The binder covered a patch on the CobW/HypB/UreG nucleotide-binding domain-containing protein from Clostridium, made up of helical surface, neighbouring strand residues and adjoining loops. It was a nanobody (VHH) of 113 residues. All structures and binding effects described here were computed, not measured.

Target sequence: MRADLEIVCGFIEAGKTAFINALNELTKIKDEDTFIILTEDGHSKIEENSKEYKVIYFNDDISLIASKIKVAICQYKPYKIIIEYNGTYTMEEFYKTYAETLNKYCRLKCVYYIINGRTFLYYFKNLSELFIPYIENSNLILINNCKEITNKEIDEIYHIISSINYSGHILFSDDNSAILNELRKSNLFLNNKYRKIKMNFRKRFN

Starting nanobody: QVQLVESGGGLVQPGRSLRLSCAASGYDIRYGSSAWYRQAPGKQRELVASIVGENYTRYADSVKGRFTISRDNGKNTVYLQMNSLKPEDTAVYYCNVGAEEYWGQGTQVTVSS

Co-folded model of the target and the binder:
């Protein structure tokens, strides 16, 4: 059986590590190993629970990430692989690599994009091209750090993202500590299975 | 054009419950935030509760734990369940969608013994 591959994207301090911890808590299945591959220097922020998953730090040329994933799959035979990614190469380049080399060994199941709600409107106004590919290609977008922003700002963020991504889920969280609860409330991560029910949810954005 | 029709207001005794409804037409409530505001005589209009996205909600401190905002996307309707009502909750309640863009006419809620 091919391992499931999930990608967690976002800028530094958006909350990727907190999201991965919450995701692991909700989706952990007894006797199923999860590998986490970190592509940046944030490894000290991952909560280490060595009984439940392995953390692999990738500090090499990103063009070699496919071979690293392949070796990890062959050596450890994990049920799931999560990649924490800050965008050092394009999603287009990643999808091409996946289609050419990795799809025999793992199945790309979900792409998550974690956005800092406090800074998104400012950066999107000036650098929208950096955000749009991640917004377009994500199955779930979490806007984090919303406690200190207004409902008008939240609505503006929601409008921008929903106008770019018609099929993905959009969630909001006050801060890192609220992420787990917001994921639970969404019902996207039911105990017995996380499925591609998201395809049916595209109708929300029509 | 966009219309918001509020209902469910009235006179009730303290400790009782009311459920406000806001039926929208000409605007799809899925595409933005929905909110309830209230205004007591001589006071500024204040946010009571808001909801955006799937289930991200906010509440004024004075109503937290007693009021619940919700939506029925199939009926294009926003609700406010108001439990354990107090005289201080007496106000005209306004439905709002589109982040303050569209407003209902308001419905009076009076909590009095």
């Amino acid at each position: 059986m091919r391992a499931d591959l999930e990608i967690v994207c976002g800028f530094i301090e958006a909350g990727k590590t907190a999201f991965i911890n919450a995701l692991n808590e909700l989706t952990k299945i007894k006797d199923e190993d999860t590998f986490i591959i970190l592509t940046e220097d944030g490894h000290s922020k991952i909560e280490e629970n060595s009984k439940e998953y392995k953390v692999i730090y990738f500090n090499d040329d990103i063009s070699l990430i496919a071979s690293k994933i392949k070796v990890a799959i062959c050596q450890y035979k994990p049920y799931k692989i999560i990649i924490e990614y800050n965008g050092t190469y394009t999603m287009e380049e990643f999808y091409k690599t996946y289609a050419e080399t990795l799809n025999k060994y793992c199945r790309l199941k979900c792409v998550y994009y974690i956005i800092n709600g406090r800074t998104f409107l400012y950066y999107f106004k000036n650098l929208s091209e950096l955000f749009i590919p991640y917004i377009e290609n994500s199955n779930l977008i979490l806007i984090n750090n919303c406690k200190e922003i207004t409902n008008k700002e939240i609505d503006e963020i929601y409008h921008i993202i929903s106008s770019i991504n018609y099929s993905g889920h959009i969630l909001f969280s006050d801060d890192n500590s609220a992420i787990l609860n917001e994921l639970r409330k969404s019902n996207l991560f039911l105990n017995n299975k996380y499925r591609k029910i998201k395809m049916n949810f595209r109708k929300r954005f029509n | 054009q966009v219309q918001l029709v509020e209902s469910g207001g009235g006179l009730v005794q303290p400790g009782r419950s009311l459920r406000l409804s806001c039926a929208a037409s000409g605007y799809d409530i899925r595409y933005g935030s929905s909110a309830w505001y209230r205004q007591a005589p001589g006071k500024q209009r204040e946010l009571v509760a808001s909801i955006v996205g799937e289930n991200y909600t906010r509440y004024a401190d004075s109503v937290k734990g007693r009021f619940t905002i919700s939506r029925d996307n199939g009926k294009n309707t926003v609700y406010l369940q108001m439990n354990s009502l107090k005289p201080e909750d007496t106000a005209v309640y306004y439905c709002n969608v589109g982040a303050e863009e569209y407003w209902g006419q308001g419905t009076q809620v009076t909590v009095s013994s």

Residues are numbered sequentially along each chain, not by an antibody scheme. All changes were made in the nanobody, and every contact partner named, from Cys146 upward, belongs to the target. Each trial was built on, and compared with, the best design up to that point, called the parent sequence.

## Trial 1: S33N/R58K

Ser33 in CDR1 rested against target Asp155 and hydrogen-bonded to it through its backbone. Arg58 in CDR2 hydrogen-bonded to Asn151 and to the backbone of loop residues Cys146 and Ile149. The pair of changes was predicted to destabilize the complex and was dropped. Asn33 added a bond to Asn151. Lys58 still reached the loop and took over packing against Ile154 from Val52, but lost Asn151, perhaps because a single amine cannot span as many partners as a guanidinium group.

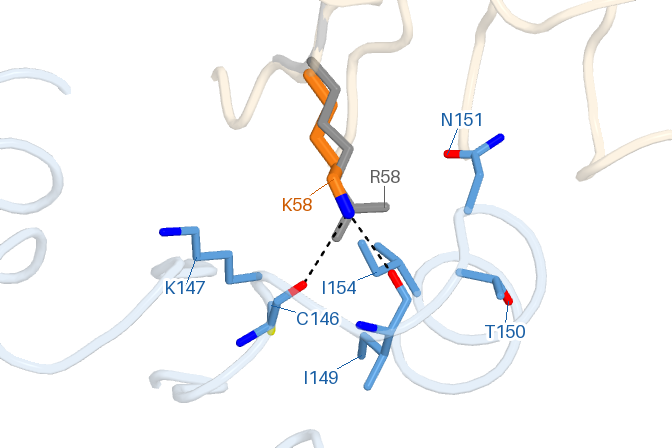
R58K beside target Cys146, Ile149, Asn151 and Ile154, with the old side chain in gray, the new one in orange and target residues in blue. Throughout, dashed lines are the polar contacts of just the one model drawn; a bond that most other predictions lack is treated as absent in the text.

## Trial 2: G32A/R58S

Gly32 in CDR1 only grazed target Asp155 and Tyr158, while Arg58 linked the loop to Asn151. Predicted affinity decreased sharply, and the parent sequence was kept. The variant could not be placed on the target with confidence. Serine is probably too short to replace the arginine's bonds, although alanine may also have strained CDR1.

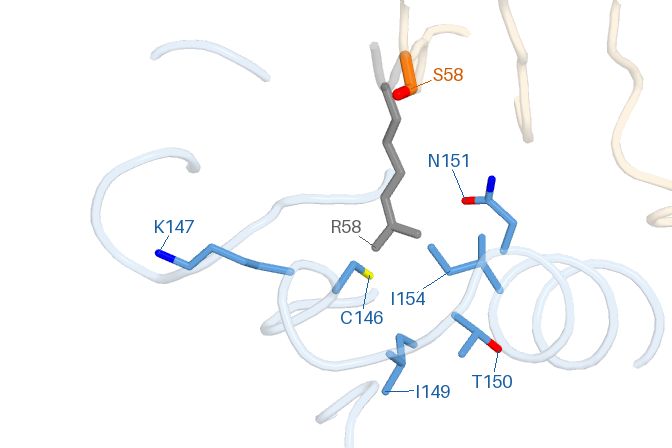
R58S with target Cys146, Ile149, Asn151 and Ile154.

## Trial 3: Y56F/R58Y

Tyr56 in CDR2 lay against target Ile154, Phe172 and Ser173 and hydrogen-bonded to Asp174. It was changed together with the loop-binding Arg58. This combination was predicted to destabilize the complex strongly and was discarded. Again no reliable binding mode emerged. Removing both the tyrosine hydroxyl and the guanidinium plausibly cost CDR2 its polar anchors, but the two effects could not be separated.

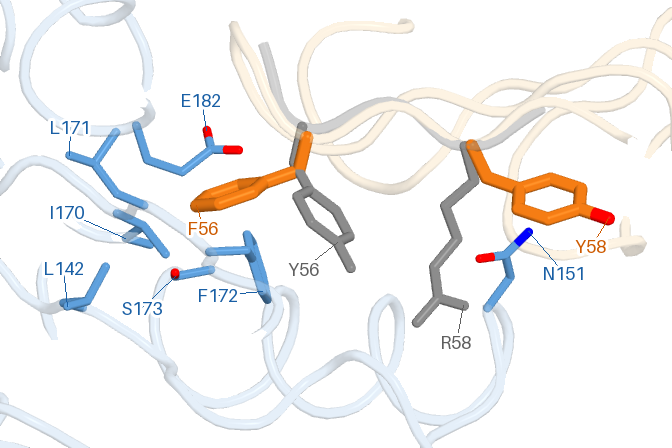
Y56F/R58Y, laid onto the earlier design's pose, with target residues including Asn151, Leu171, Phe172 and Ser173.

## Trial 4: Y31F

Tyr31 in CDR1 made only marginal contact with target Tyr158. Removing its hydroxyl left predicted affinity essentially unchanged, so the parent sequence stood. Phe31 was just as peripheral, suggesting that the hydroxyl contributed little.

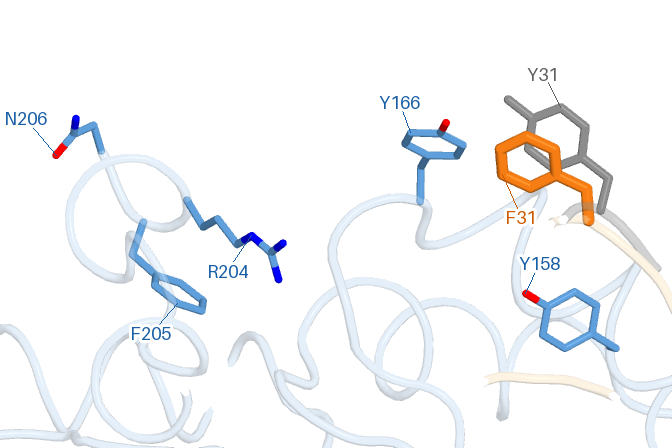
Y31F with target Tyr158, Tyr166 and Arg204 to Asn206.

## Trial 5: V52I

Val52 in CDR2 sat against a hydrophobic cluster formed by target Ile154, Tyr158 and Phe172. With isoleucine there, predicted affinity increased, and the variant became the parent sequence. Ile52 kept these partners and also reached Asp155. Nearby, nanobody Asn55 gained packing against Lys185, while Glu54 lost a hydrogen bond to His169. The extra carbon probably filled the site more completely while preserving valine's branched, nonpolar character.

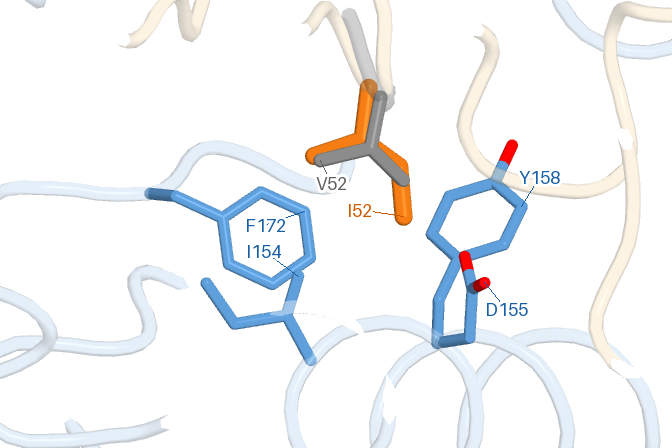
V52I with target Ile154, Asp155, Tyr158 and Phe172.

## Trial 6: I52Y/E101D

Ile52 contacted target Ile154, Asp155, Tyr158 and Phe172, whereas Glu101 in CDR3 had no persistent partner. A large decrease in predicted affinity followed, and neither change was kept. Tyr52 retained only Ile154 and Phe172, and Asp101 stayed clear of the target. The backbone bond from Arg30 to Tyr158 and the packing of Asn55 on Lys185 both disappeared. An oversized ring at position 52 is the likelier cause, though it was not tested alone.

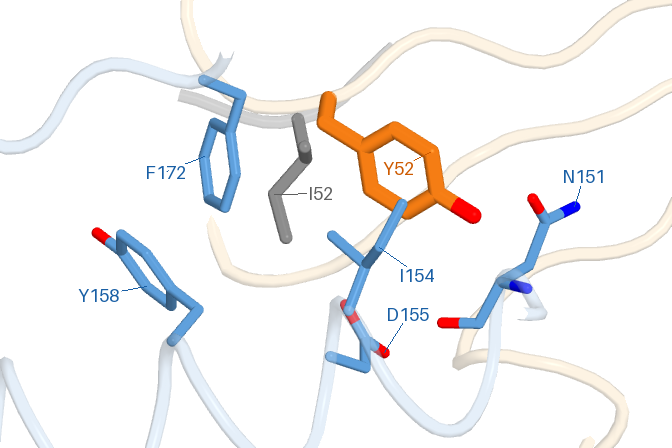
I52Y with target Asn151, Ile154, Asp155, Tyr158 and Phe172.

## Trial 7: Y31S/N55S

In the parent sequence, the backbone of Tyr31 hydrogen-bonded to target His159. Asn55 in CDR2 leaned on Lys185 and bonded to it through its own backbone. The two serines were predicted to stabilize the complex, and both were carried forward. Ser55 preserved the Lys185 contacts, Ser31 merely brushed Tyr158, and Glu54 recovered its bond to His169. Smaller side chains may have let the loops settle against the target, but the contacts did not show which change mattered.

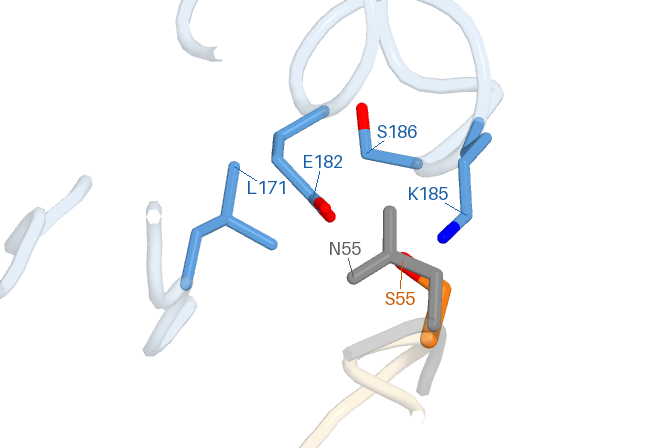
N55S with target Leu171, Glu182, Lys185 and Ser186.

## Trial 8: R58K

Arg58, still bonded to target Asn151 and the backbone of Cys146 and Ile149, was changed on its own. Predicted affinity decreased, and arginine was retained. Lys58 held the loop but lost Asn151, as in trial 1, and Tyr56 no longer packed against Ile154. Because the charge was conserved, the site appeared to depend on arginine's reach and its broad array of hydrogen-bond donors.

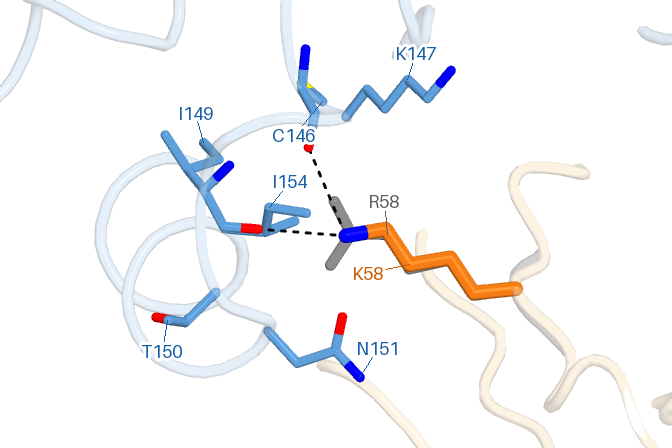
R58K with target Cys146, Ile149, Asn151 and Ile154.

## Trial 9: I52F/S55N

Ile52 occupied the target's hydrophobic cluster, and Ser55 contacted Lys185. Phenylalanine and asparagine in their places were predicted to destabilize the complex and were not adopted. Phe52 touched the same residues as isoleucine, Asn55 added a bond to the Lys185 backbone, and Ser33 and Ala99 gained packing on Asn151 and Lys152, respectively. However, Arg30 lost its bond to Tyr158, and Glu54 lost both His169 and Leu171. The ring may have displaced the nanobody, although reverting position 55 could also have contributed.

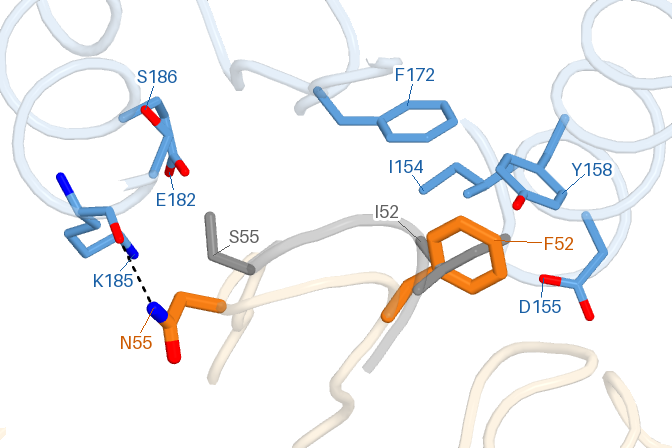
I52F/S55N with target Ile154, Asp155, Tyr158, Phe172 and Lys185.

## Trial 10: A99Y

Ala99 in CDR3 packed against target Asp155. Tyrosine made no appreciable difference to predicted affinity, and the parent sequence remained in place. Tyr99 extended across Asn151 and Lys152 as well, and Glu54 formed a backbone-to-backbone bond with Ile170. The contacts did not explain why this wider footprint brought no gain.

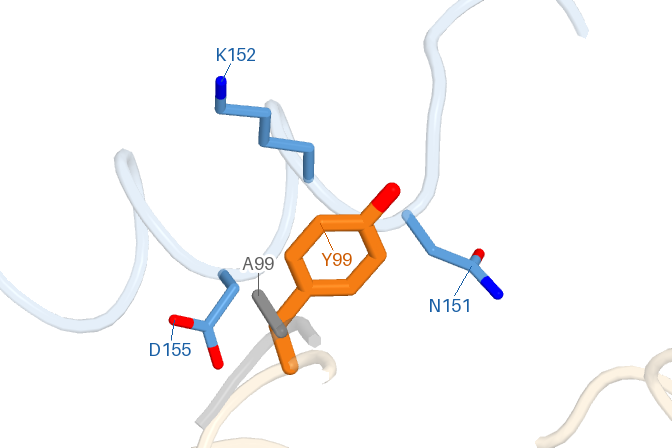
A99Y with target Asn151, Lys152 and Asp155.

## Trial 11: S50N/I52N

Ser50 in CDR2 hydrogen-bonded to target Asn151, and Ile52 lay against Ile154, Asp155, Tyr158 and Phe172. Asparagine at both sites caused a steep decrease in predicted affinity, so the variant was set aside. Asn50 kept the bond to Asn151 and added packing there. Asn52 touched Ile154 and bonded to Asp155 but lost both aromatic partners. A polar amide was probably a poor substitute for hydrocarbon in this cluster, though a cost from Asn50 could not be excluded.

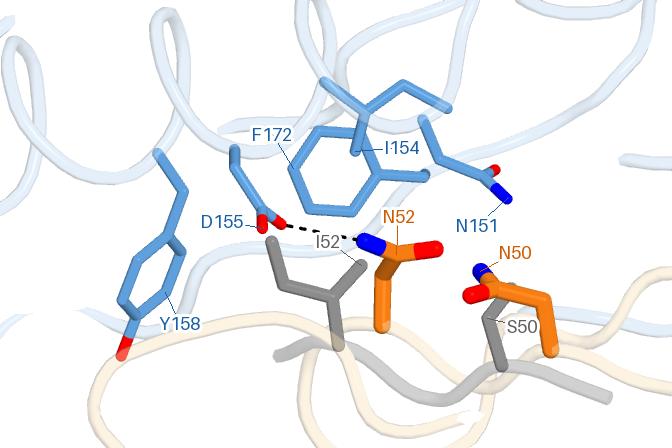
S50N/I52N with target Asn151, Ile154, Asp155, Tyr158 and Phe172.

## Trial 12: S33L/A99Y

Ser33 now hydrogen-bonded to target Asp155 through both its backbone and its side chain, and Ala99 rested on the same residue. Together the changes were predicted to stabilize the complex, giving a new parent sequence. Leu33 kept the backbone bond and packed against Asn151 and Asp155, while Tyr99 covered Asn151, Lys152 and Asp155. Glu54 gained the backbone bond to Ile170, and Ile52 lost contact with Asp155. Since A99Y alone had been neutral, leucine was the likely source of the gain, by itself or in concert with tyrosine. Covering this helix face seemed to be worth more than serine's side-chain bond.

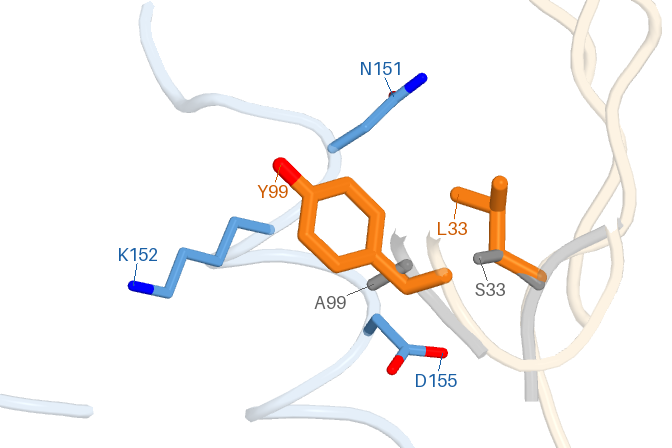
S33L/A99Y with target Asn151, Lys152 and Asp155.

## Trial 13: L33Y

Leu33 packed on target Asn151 and Asp155, with a backbone bond to the latter. Predicted affinity held level with tyrosine, and leucine stayed. Tyr33 kept the packing and hydrogen-bonded to Asn151 in place of the backbone bond to Asp155. Ser55 gained bonds to Glu182, while Arg30 lost its bond to Tyr158. Gains and losses may have cancelled, and the site evidently had room for a ring.

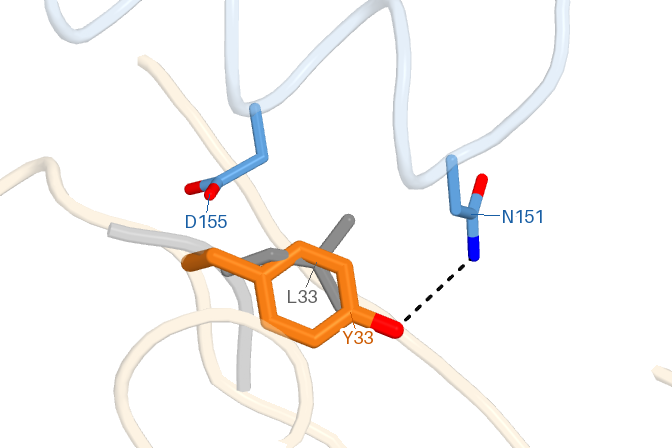
L33Y with target Asn151 and Asp155.

## Trial 14: S31F/L33Y

Ser31 lay at the fringe of target Tyr158 and His159, and Leu33 covered Asn151 and Asp155. The aromatic pair was predicted neither to stabilize nor to destabilize the complex, and it was not taken forward. Tyr33 made the same contacts as in trial 13, Arg30 again lost its bond, and Phe31 only skimmed Tyr158. Position 31 seemed too peripheral for the added bulk to matter.

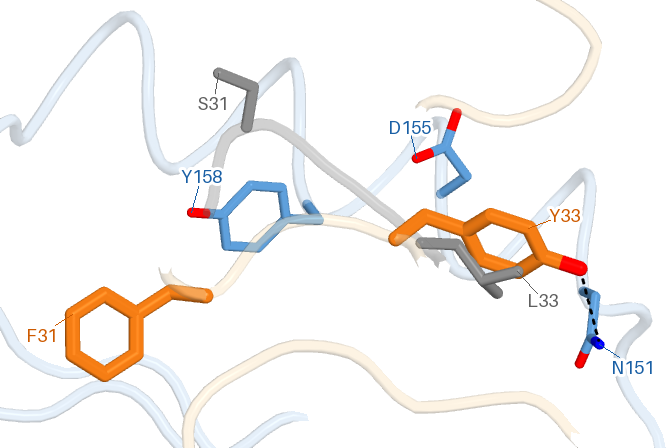
S31F/L33Y with target Asn151, Asp155 and Tyr158.

## Trial 15: R30S/L33Y

Arg30 in CDR1 bonded to target Tyr158 through its backbone, while Leu33 lay on Asn151 and Asp155. Changing both left predicted affinity about where it was, and the parent sequence was retained. Ser30 made no lasting contact, and Tyr33 packed on and bonded to Asn151 alone. Ser31 picked up a bond to Tyr158, and Ser55 bonded to Glu182. These may have compensated, and the Arg30 side chain appeared dispensable in this setting.

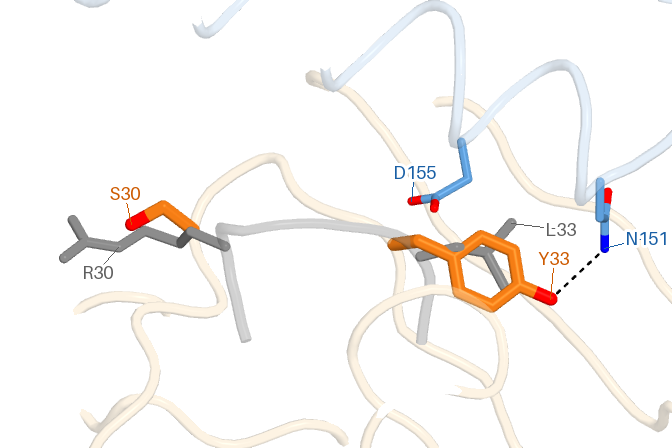
R30S/L33Y with target Asn151 and Asp155.

## Trial 16: D28I

Asp28 in CDR1 had no stable contact with the target. Isoleucine had a negligible effect on predicted affinity and was not kept. Ile28 also stayed away from the interface, which probably explains why exchanging a charge for a hydrophobic group mattered so little.

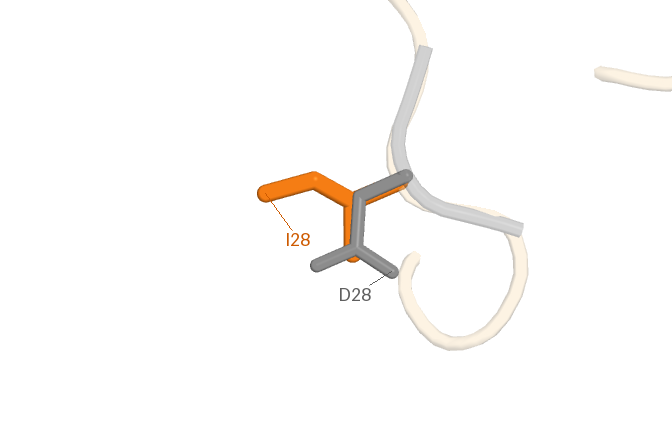
D28I, with no target residue close enough to be drawn.

## Trial 17: S31F/L33E

Ser31 was barely in reach of target Tyr158 and His159, and Leu33 packed against Asn151 and Asp155. This variant was predicted to destabilize the complex severely and was rejected. Phe31 remained marginal. Glu33 bonded to Asn151 but lost the packing and all contact with Asp155, which Ile52 touched again. S31F had been tolerated in trial 14, so glutamate was the probable cause, most simply through charge repulsion from Asp155.

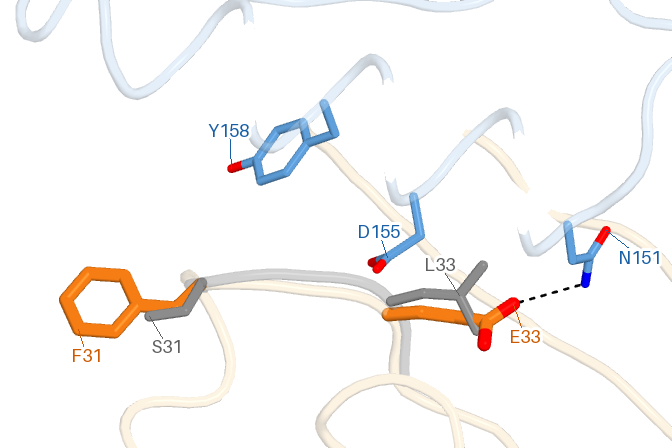
S31F/L33E with target Asn151, Asp155 and Tyr158.

## Final design and target preferences

The best design was that of trial 12, carrying Y31S/S33L/V52I/N55S/A99Y. Its predicted affinity was far higher than that of the starting nanobody, and its interface was modelled with confidence.

Final nanobody: QVQLVESGGGLVQPGRSLRLSCAASGYDIRSGLSAWYRQAPGKQRELVASIIGESYTRYADSVKGRFTISRDNGKNTVYLQMNSLKPEDTAVYYCNVGYEEYWGQGTQVTVSS

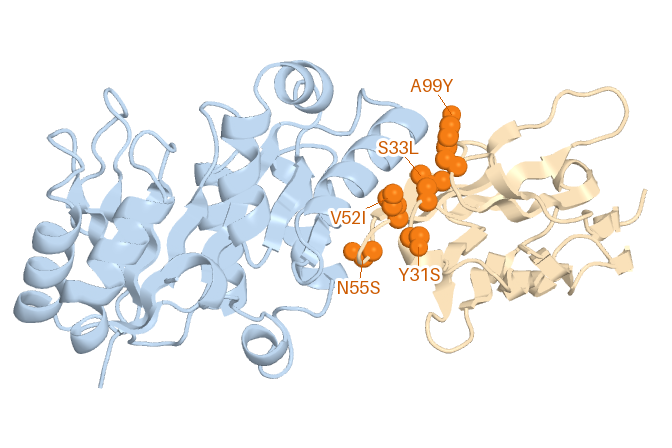
The whole final complex, with the target in pale blue, the nanobody in pale orange and the side chains that differ from the start as orange spheres.

The predictions favored an interface carried mainly by CDR2. Nanobody position 52 was best filled by a medium-sized, branched hydrophobic residue, isoleucine, against target Ile154, Tyr158 and Phe172. Position 58 favored arginine, bridging Asn151 and the loop backbone at Cys146 and Ile149. Around these, Tyr56 packed on the strand and bonded to Asp174, Ser50 bonded to Asn151, Glu54 engaged His169 to Leu171, and Ser55 sat against Lys185, although none of these was tested alone.

On the helix face at Asn151 and Asp155, the predictions favored a large uncharged residue at nanobody position 33, either leucine or tyrosine, accompanied here by Tyr99. Positions 28, 30 and 31 appeared tolerant. The choices to avoid were any of the tested replacements for Arg58 and, judging from paired changes, an aromatic or polar side chain at position 52 or a negative charge at position 33, next to target Asp155.